The target was 4a-hydroxytetrahydrobiopterin dehydratase, with this sequence: MPFTQEEIEAHLEKLEGWELEEGRWIVRKYNFSSFMKGIAFVDEVAAISEAFNHHPFITIDYKTVTLRLTSWDDGGIMAVDIKEAQQYNEAFEKMRSSH

The starting binder was a nanobody (VHH): QVQLQESGGGLVQPGGSLRLSCAASGSIFSRAMIGWYRQPPGKQREWVATISTRGTTFYADSVKGRFAISRDNAKNTVYLQMNDLKPEDTAVYYCNALGKLLDSWGQGTQVTVSS

The two are predicted to dock like this:
Amino acid sequence: MPFTQEEIEAHLEKLEGWELEEGRWIVRKYNFSSFMKGIAFVDEVAAISEAFNHHPFITIDYKTVTLRLTSWDDGGIMAVDIKEAQQYNEAFEKMRSSH
Amino acid sequence: QVQLQESGGGLVQPGGSLRLSCAASGSIFSRAMIGWYRQPPGKQREWVATISTRGTTFYADSVKGRFAISRDNAKNTVYLQMNDLKPEDTAVYYCNALGKLLDSWGQGTQVTVSS
Repeated sequence: MPFTQEEIEAHLEKLEGWELEEGRWIVRKYNFSSFMKGIAFVDEVAAISEAFNHHPFITIDYKTVTLRLTSWDDGGIMAVDIKEAQQYNEAFEKMRSSH
Repeated sequence: QVQLQESGGGLVQPGGSLRLSCAASGSIFSRAMIGWYRQPPGKQREWVATISTRGTTFYADSVKGRFAISRDNAKNTVYLQMNDLKPEDTAVYYCNALGKLLDSWGQGTQVTVSS
């Protein structure tokens, strides 16, 4: 059952950097000190998304990686989108701590 | 293929109300999220509201509490009820199917809020 706008906004308060865009998806931009660190992050995103069998839209704009998540076939933003976004945040923080 | 047609626009005084309609044809209406957008004079098109296939509603901050989006699947129609209209709501209003690519926008429906 998809989340309401209010439920999504409540989840997003606890989810650093992710915002609701057009009622269509949740989105976060991740900034990196180098292009290659962004690519390494995209590899981590790929591994996570494959494990979920649920894949974000991934946009790479030089040192910025943008992820967008929604469950269009299920009628909107679902618990899996929130859980997956949390894992992307954890992967990002792990990479930042390693340098 | 989805064809969407907007209607219900007009001239209204500040504080007034209008109800816009987005009538769809084609087989995929029940599987589409429908969004309302608007283009104010001289500005870029901006998002207003979305309704999911299951009726979940989303609103831009500028219209929350004043606008209400709804859908009637039996009539293949999405509505935008606009209350407490303000001059800044003046725009051409468009509806569009979300999720799958839709290359074209319709003609839209003009809403003018003026004294």

The site took in the target's N-terminal loop and helix (P2, Q5, I8, E9), a strand and turn (L20, E22, G23), and the stretch around W72 and G75. The binder met it mainly through CDR2, helped by M33 of CDR1 and the framework residues Y37, W47 and K64. Numbering is sequential along each chain, without an antibody scheme.

None of these binders was made or tested, so all structures and binding effects are predictions. Each design added one substitution to the running best, initially the starting nanobody, and was compared with it.

## Design 1: T50V

The binder's T50, in CDR2, formed a hydrogen bond with the backbone of target E22. Replacing it with valine brought a large predicted loss, and the binder could no longer be placed reliably on the target. Valine has nearly the shape of threonine but lacks its hydroxyl, which suggests that the hydrogen bond mattered.

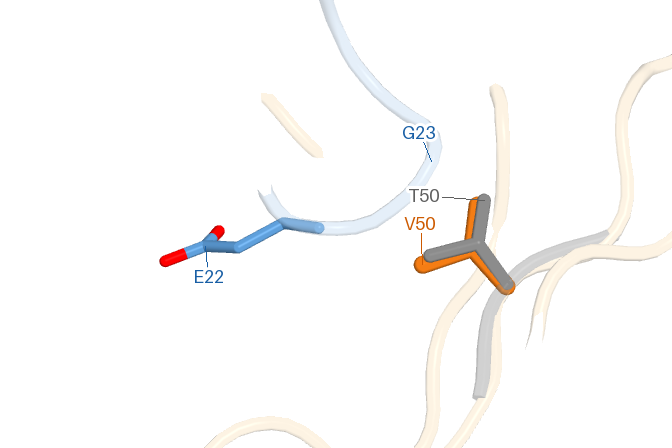
T50V laid onto the earlier design's pose, with the old side chain in gray, the new one in orange, and target E22 and G23 in blue. Here and below, any dashes link polar atoms that lie close in one sampled model; the text counts only contacts that most of the models share.

## Design 2: F58L

F58, also in the binder's CDR2, rested against target Q5, I8, L20 and G23. With leucine there, the design came out far behind in the prediction and had no dependable pose. Leucine is hydrophobic too, but probably could not cover the patch as a flat ring did.

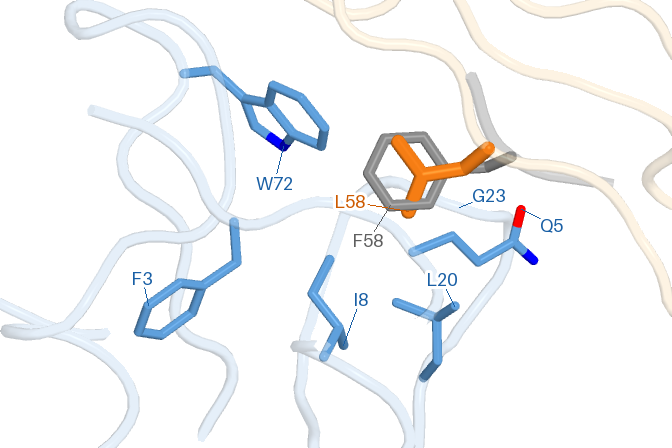
F58L beside target F3, Q5, I8, L20, G23 and W72.

## Design 3: F58P

Proline replaced the same binder ring, which bridged the target's helix at I8 and its strand at L20. The substitution was predicted to weaken binding greatly, and the complex became uncertain. Besides removing the ring, proline may have distorted the binder's backbone.

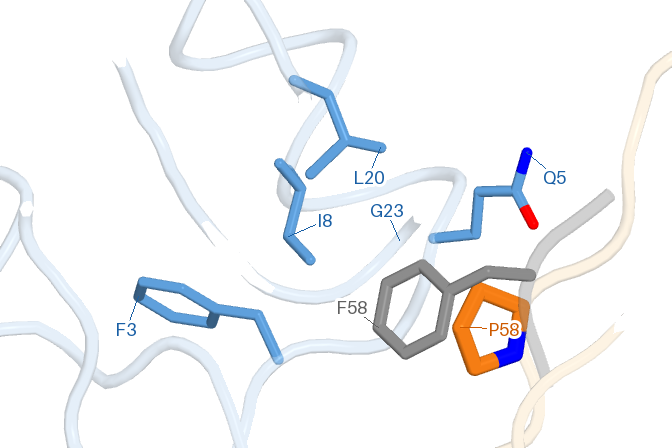
F58P with target F3, Q5, I8, L20 and G23.

## Design 4: F58D

Aspartate put a negative charge where binder F58 had touched target I8 and L20. The predicted loss was large, and no convincing pose emerged. Burying a carboxylate against hydrocarbon is costly, which plausibly added to the loss of the ring.

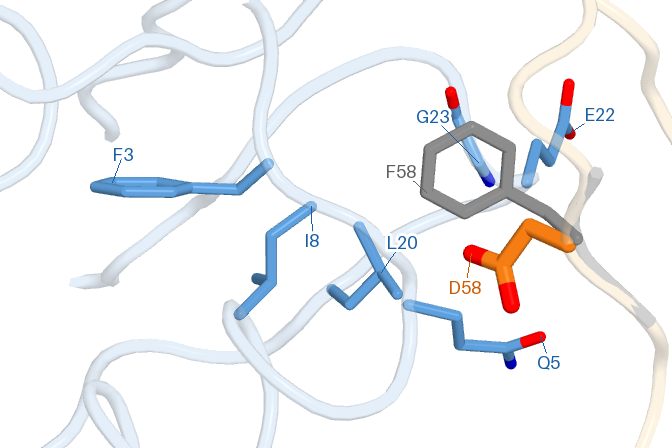
F58D laid onto the earlier design's pose, near target F3, Q5, I8, L20, E22 and G23.

## Design 5: F58I

Isoleucine offered a branched hydrocarbon in place of binder F58, facing target Q5, I8, L20 and G23. It fell far behind in the prediction, leaving the binding geometry unresolved. As with leucine, hydrophobicity alone appeared insufficient.

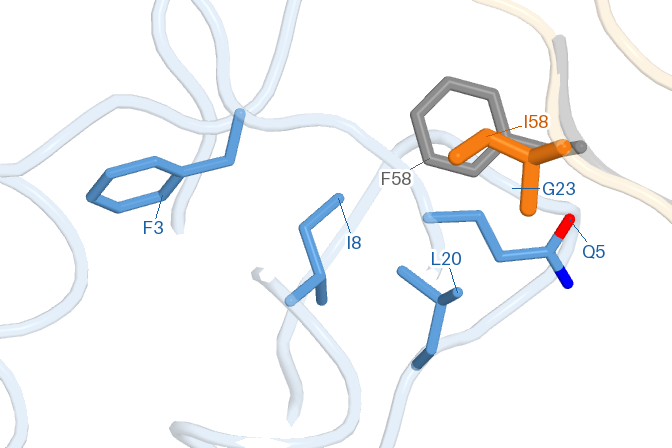
F58I among target F3, Q5, I8, L20 and G23.

## Design 6: F58T

Binder F58, the partner of target I8 and L20, was changed to the small, polar threonine. A large predicted loss followed, without a trustworthy model of the contacts. Threonine was probably too short to span the patch.

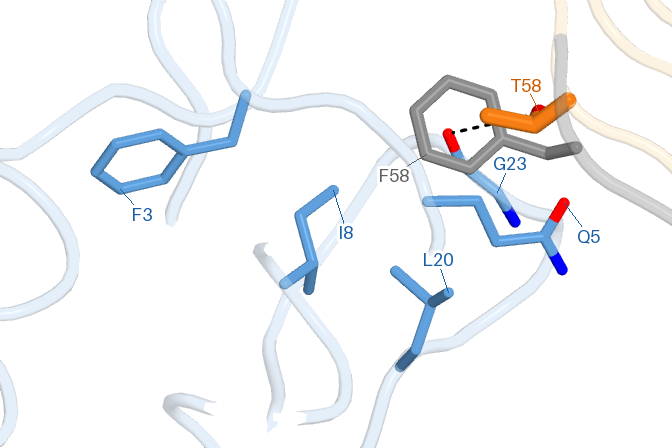
F58T alongside target F3, Q5, I8, L20 and G23.

## Design 7: F58W

Tryptophan enlarged the aromatic side chain that binder F58 had laid against target Q5, I8, L20 and G23. This was predicted to weaken binding sharply, and the binder's placement was again in doubt. The patch seemed to select for ring size and shape as well as aromatic character.

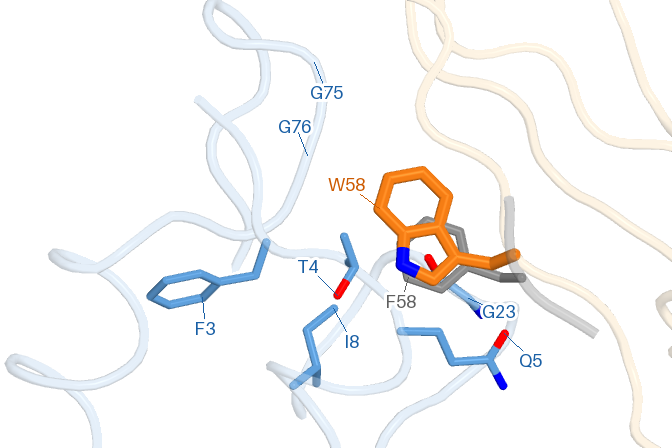
F58W with target F3, T4, Q5, I8, G23, G75 and G76.

## Design 8: F58S

Serine left only a small, hydroxyl-bearing side chain where binder F58 had met target I8 and L20. The design came out far behind in the prediction, with no reliable pose, most likely for want of the ring's packing. The starting nanobody remained the running best.

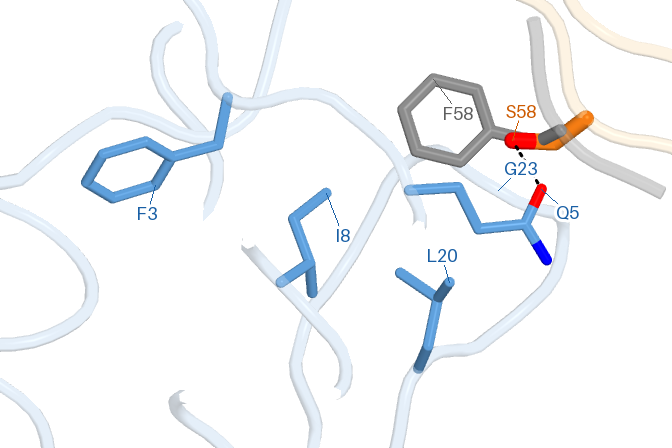
F58S near target F3, Q5, I8, L20 and G23.

## Design 9: M33F

In the binder's CDR1, M33 leaned on target W72. Phenylalanine here produced a large predicted gain, and the design became the running best.

F33 kept the contact with target W72, reached R24, G75 and G76, and made a backbone hydrogen bond with R24. Binder Y37 also gained a hydrogen bond to target R24, and binder T50 settled against target G23, although the salt bridge from binder K64 to target E9 disappeared. The broad, rigid ring probably filled this space better than flexible methionine.

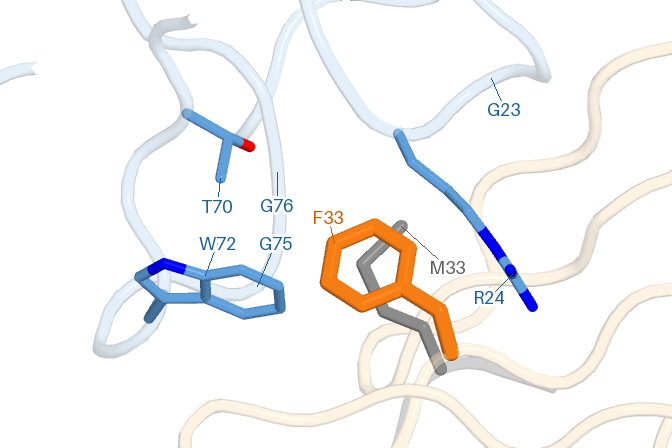
M33F among target G23, R24, T70, W72, G75 and G76.

## Design 10: F33V

Binder F33, lying against target R24, W72, G75 and G76, was cut back to valine. The result was a large predicted loss and an uncertain complex. Valine presumably lacked the reach of either phenylalanine or methionine, and F33 was kept.

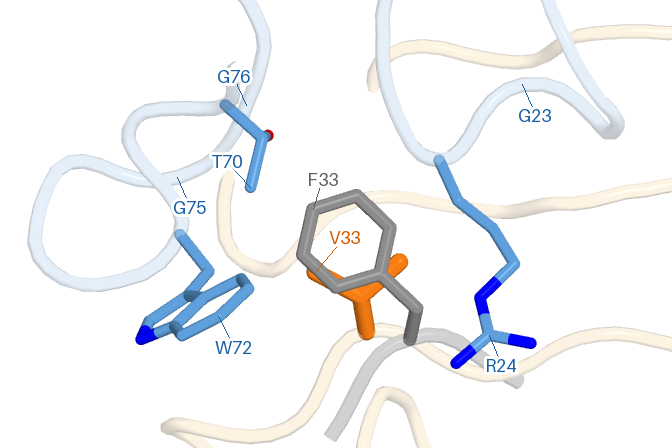
F33V with target G23, R24, T70, W72, G75 and G76.

## Design 11: K100M

K100, in the binder's CDR3, lay along target W72 and formed a salt bridge with target D73. Methionine, similarly long but uncharged, was predicted to weaken binding and was not kept.

M100 made no consistent contact with the target. Binder F33 also stopped packing against target R24, and the hydrogen bonds from binder Y37 and S52 to target R24 and G75, respectively, were lost. The lysine's charge may have helped to seat the wider interface.

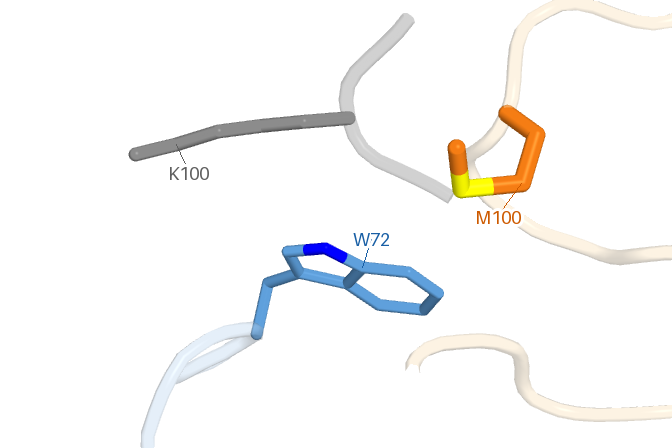
K100M beside target W72, with the old binder laid onto the new pose.

## Design 12: G99N

The neighbouring binder residue, G99, only grazed target W72. Asparagine came out ahead in the prediction and joined F33 in the running best. N99 touched W72 just as lightly, so the contacts did not explain the gain. One possibility is that replacing glycine made CDR3 less floppy.

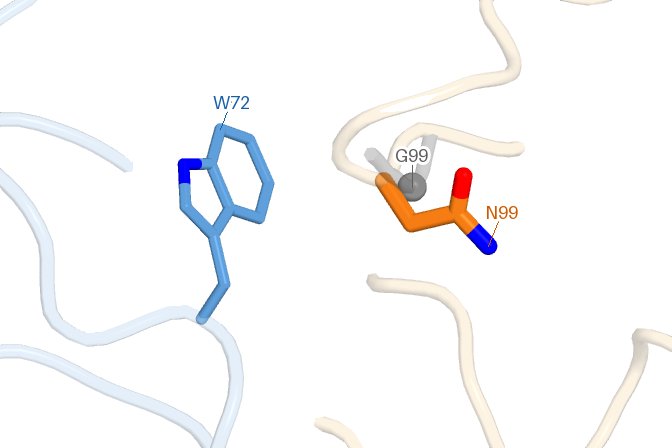
G99N next to target W72.

## Design 13: N99D

Binder N99, in marginal contact with target W72, was exchanged for its charged counterpart, aspartate. Predicted binding was essentially unchanged, and N99 stayed. D99 likewise brushed W72, while binder Y37 added packing against target R24. The position seemed indifferent to a negative charge.

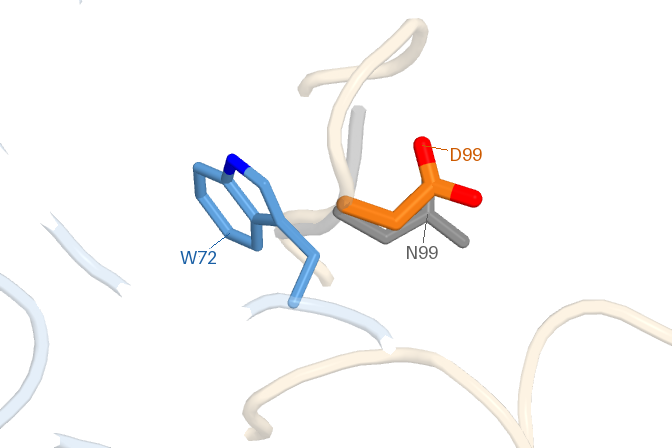
N99D next to target W72.

## Design 14: L98M

L98, in the binder's CDR3, nestled against target R24, W25 and W72. Methionine came out about level in the prediction, so leucine was retained. M98 covered the same residues, although binder F33 and Y37 lost their hydrogen bonds with target R24. A hydrophobic side chain of similar bulk apparently served as well.

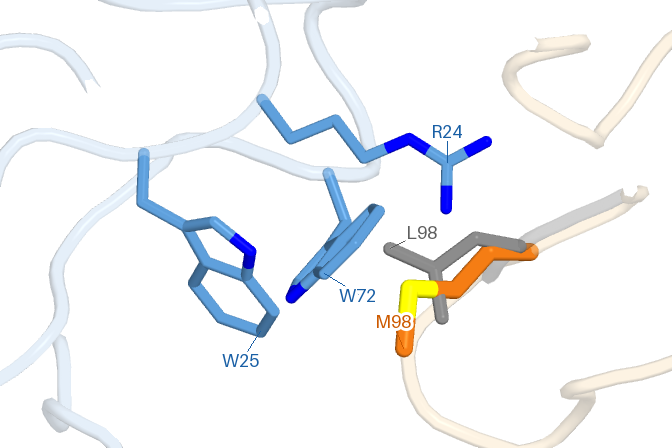
L98M with target R24, W25 and W72.

## Design 15: L98P

Proline then replaced binder L98 at its contact with target R24, W25 and W72. This gave a predicted loss, leaving the running best as it was.

P98 touched only R24, and binder F33, Y37 and N96 lost hydrogen bonds with that target residue. Since methionine had shed some of the same bonds without penalty, the lost packing against the tryptophans was the likelier cause, perhaps along with backbone strain.

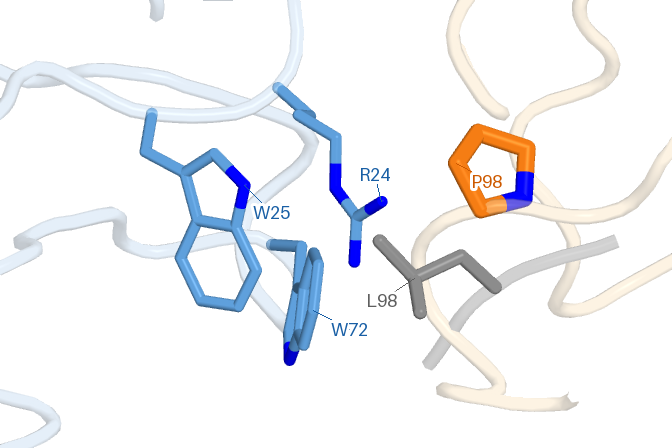
L98P with target R24, W25 and W72.

## Design 16: S52Q

S52, in the binder's CDR2, was hydrogen-bonded to the backbone of target G75. Glutamine was predicted to strengthen binding and was carried into the running best.

Q52 bonded to the backbone of target G23 instead, while the backbone hydrogen bonds linking binder F33 and N96 to target R24 dropped away. The longer side chain may have reached a better-placed partner, but the contacts alone did not account for the gain.

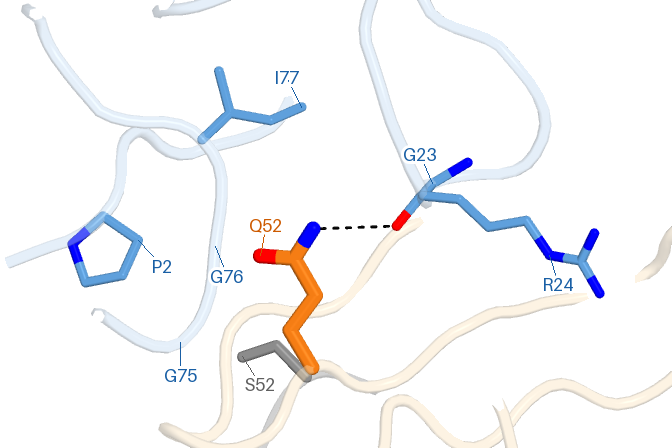
S52Q among target P2, G23, R24, G75, G76 and I77.

## Design 17: T50Y

Binder T50 now both bonded to the backbone of target E22 and touched target G23. With tyrosine in its place, the design came out far behind in the prediction and was set aside.

Y50 instead hydrogen-bonded to and lay against target R24, which also gained a salt bridge with binder D103. Those contacts evidently did not compensate. Valine had no hydroxyl and tyrosine held one much farther out, so both results pointed to a need for a hydroxyl positioned to meet the E22 backbone.

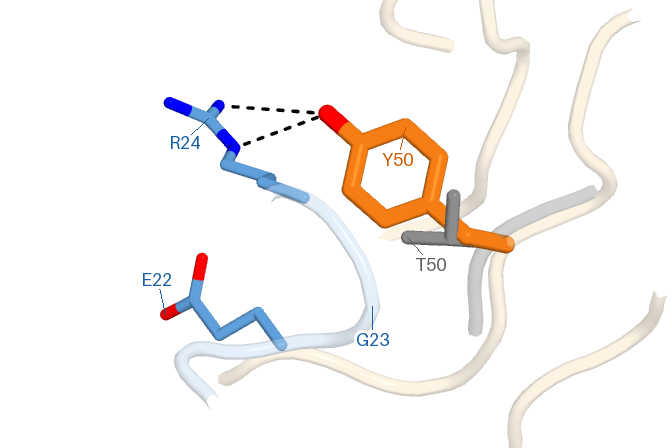
T50Y beside target E22, G23 and R24.

## The resulting binder

The best design overall was M33F+S52Q+G99N. It showed a large predicted gain over the start, and its interface was modelled with confidence.

Its sequence was: QVQLQESGGGLVQPGGSLRLSCAASGSIFSRAFIGWYRQPPGKQREWVATIQTRGTTFYADSVKGRFAISRDNAKNTVYLQMNDLKPEDTAVYYCNALNKLLDSWGQGTQVTVSS

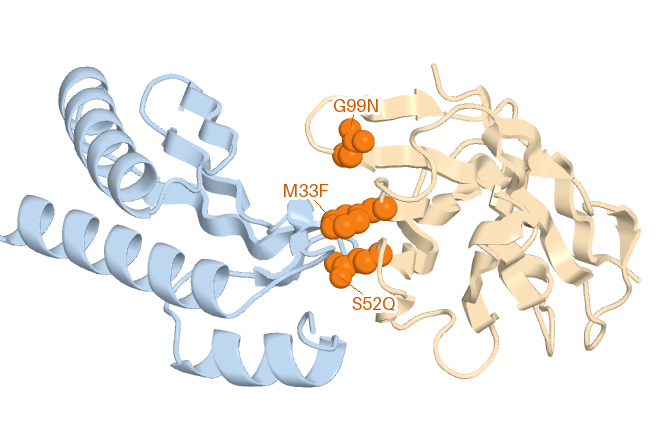
The whole final complex, with the target in pale blue, the binder in pale orange, and the side chains of M33F+S52Q+G99N as orange spheres.

The predictions favored a binder anchored by phenylalanines at positions 33 and 58. F33 covered target R24, T70, W72, G75 and G76, and did far better than methionine or valine. F58 covered target Q5, I8, L20 and G23, and tolerated none of the replacements tried. Between them, the target's E22–G23 turn suited precisely placed hydrogen bonds, from threonine at binder position 50 and glutamine at 52. Binder Y37 and W47 also held target E22, though neither was varied.

In the binder's CDR3, the predictions favored leucine or methionine at 98 against target R24, W25 and W72, asparagine or aspartate over glycine at 99, and lysine over methionine at 100, even though K100 retained only its contact with target W72 in the final model. They argued against shrinking residue 33, altering the ring at 58, placing proline at 98, and removing or displacing the hydroxyl at 50.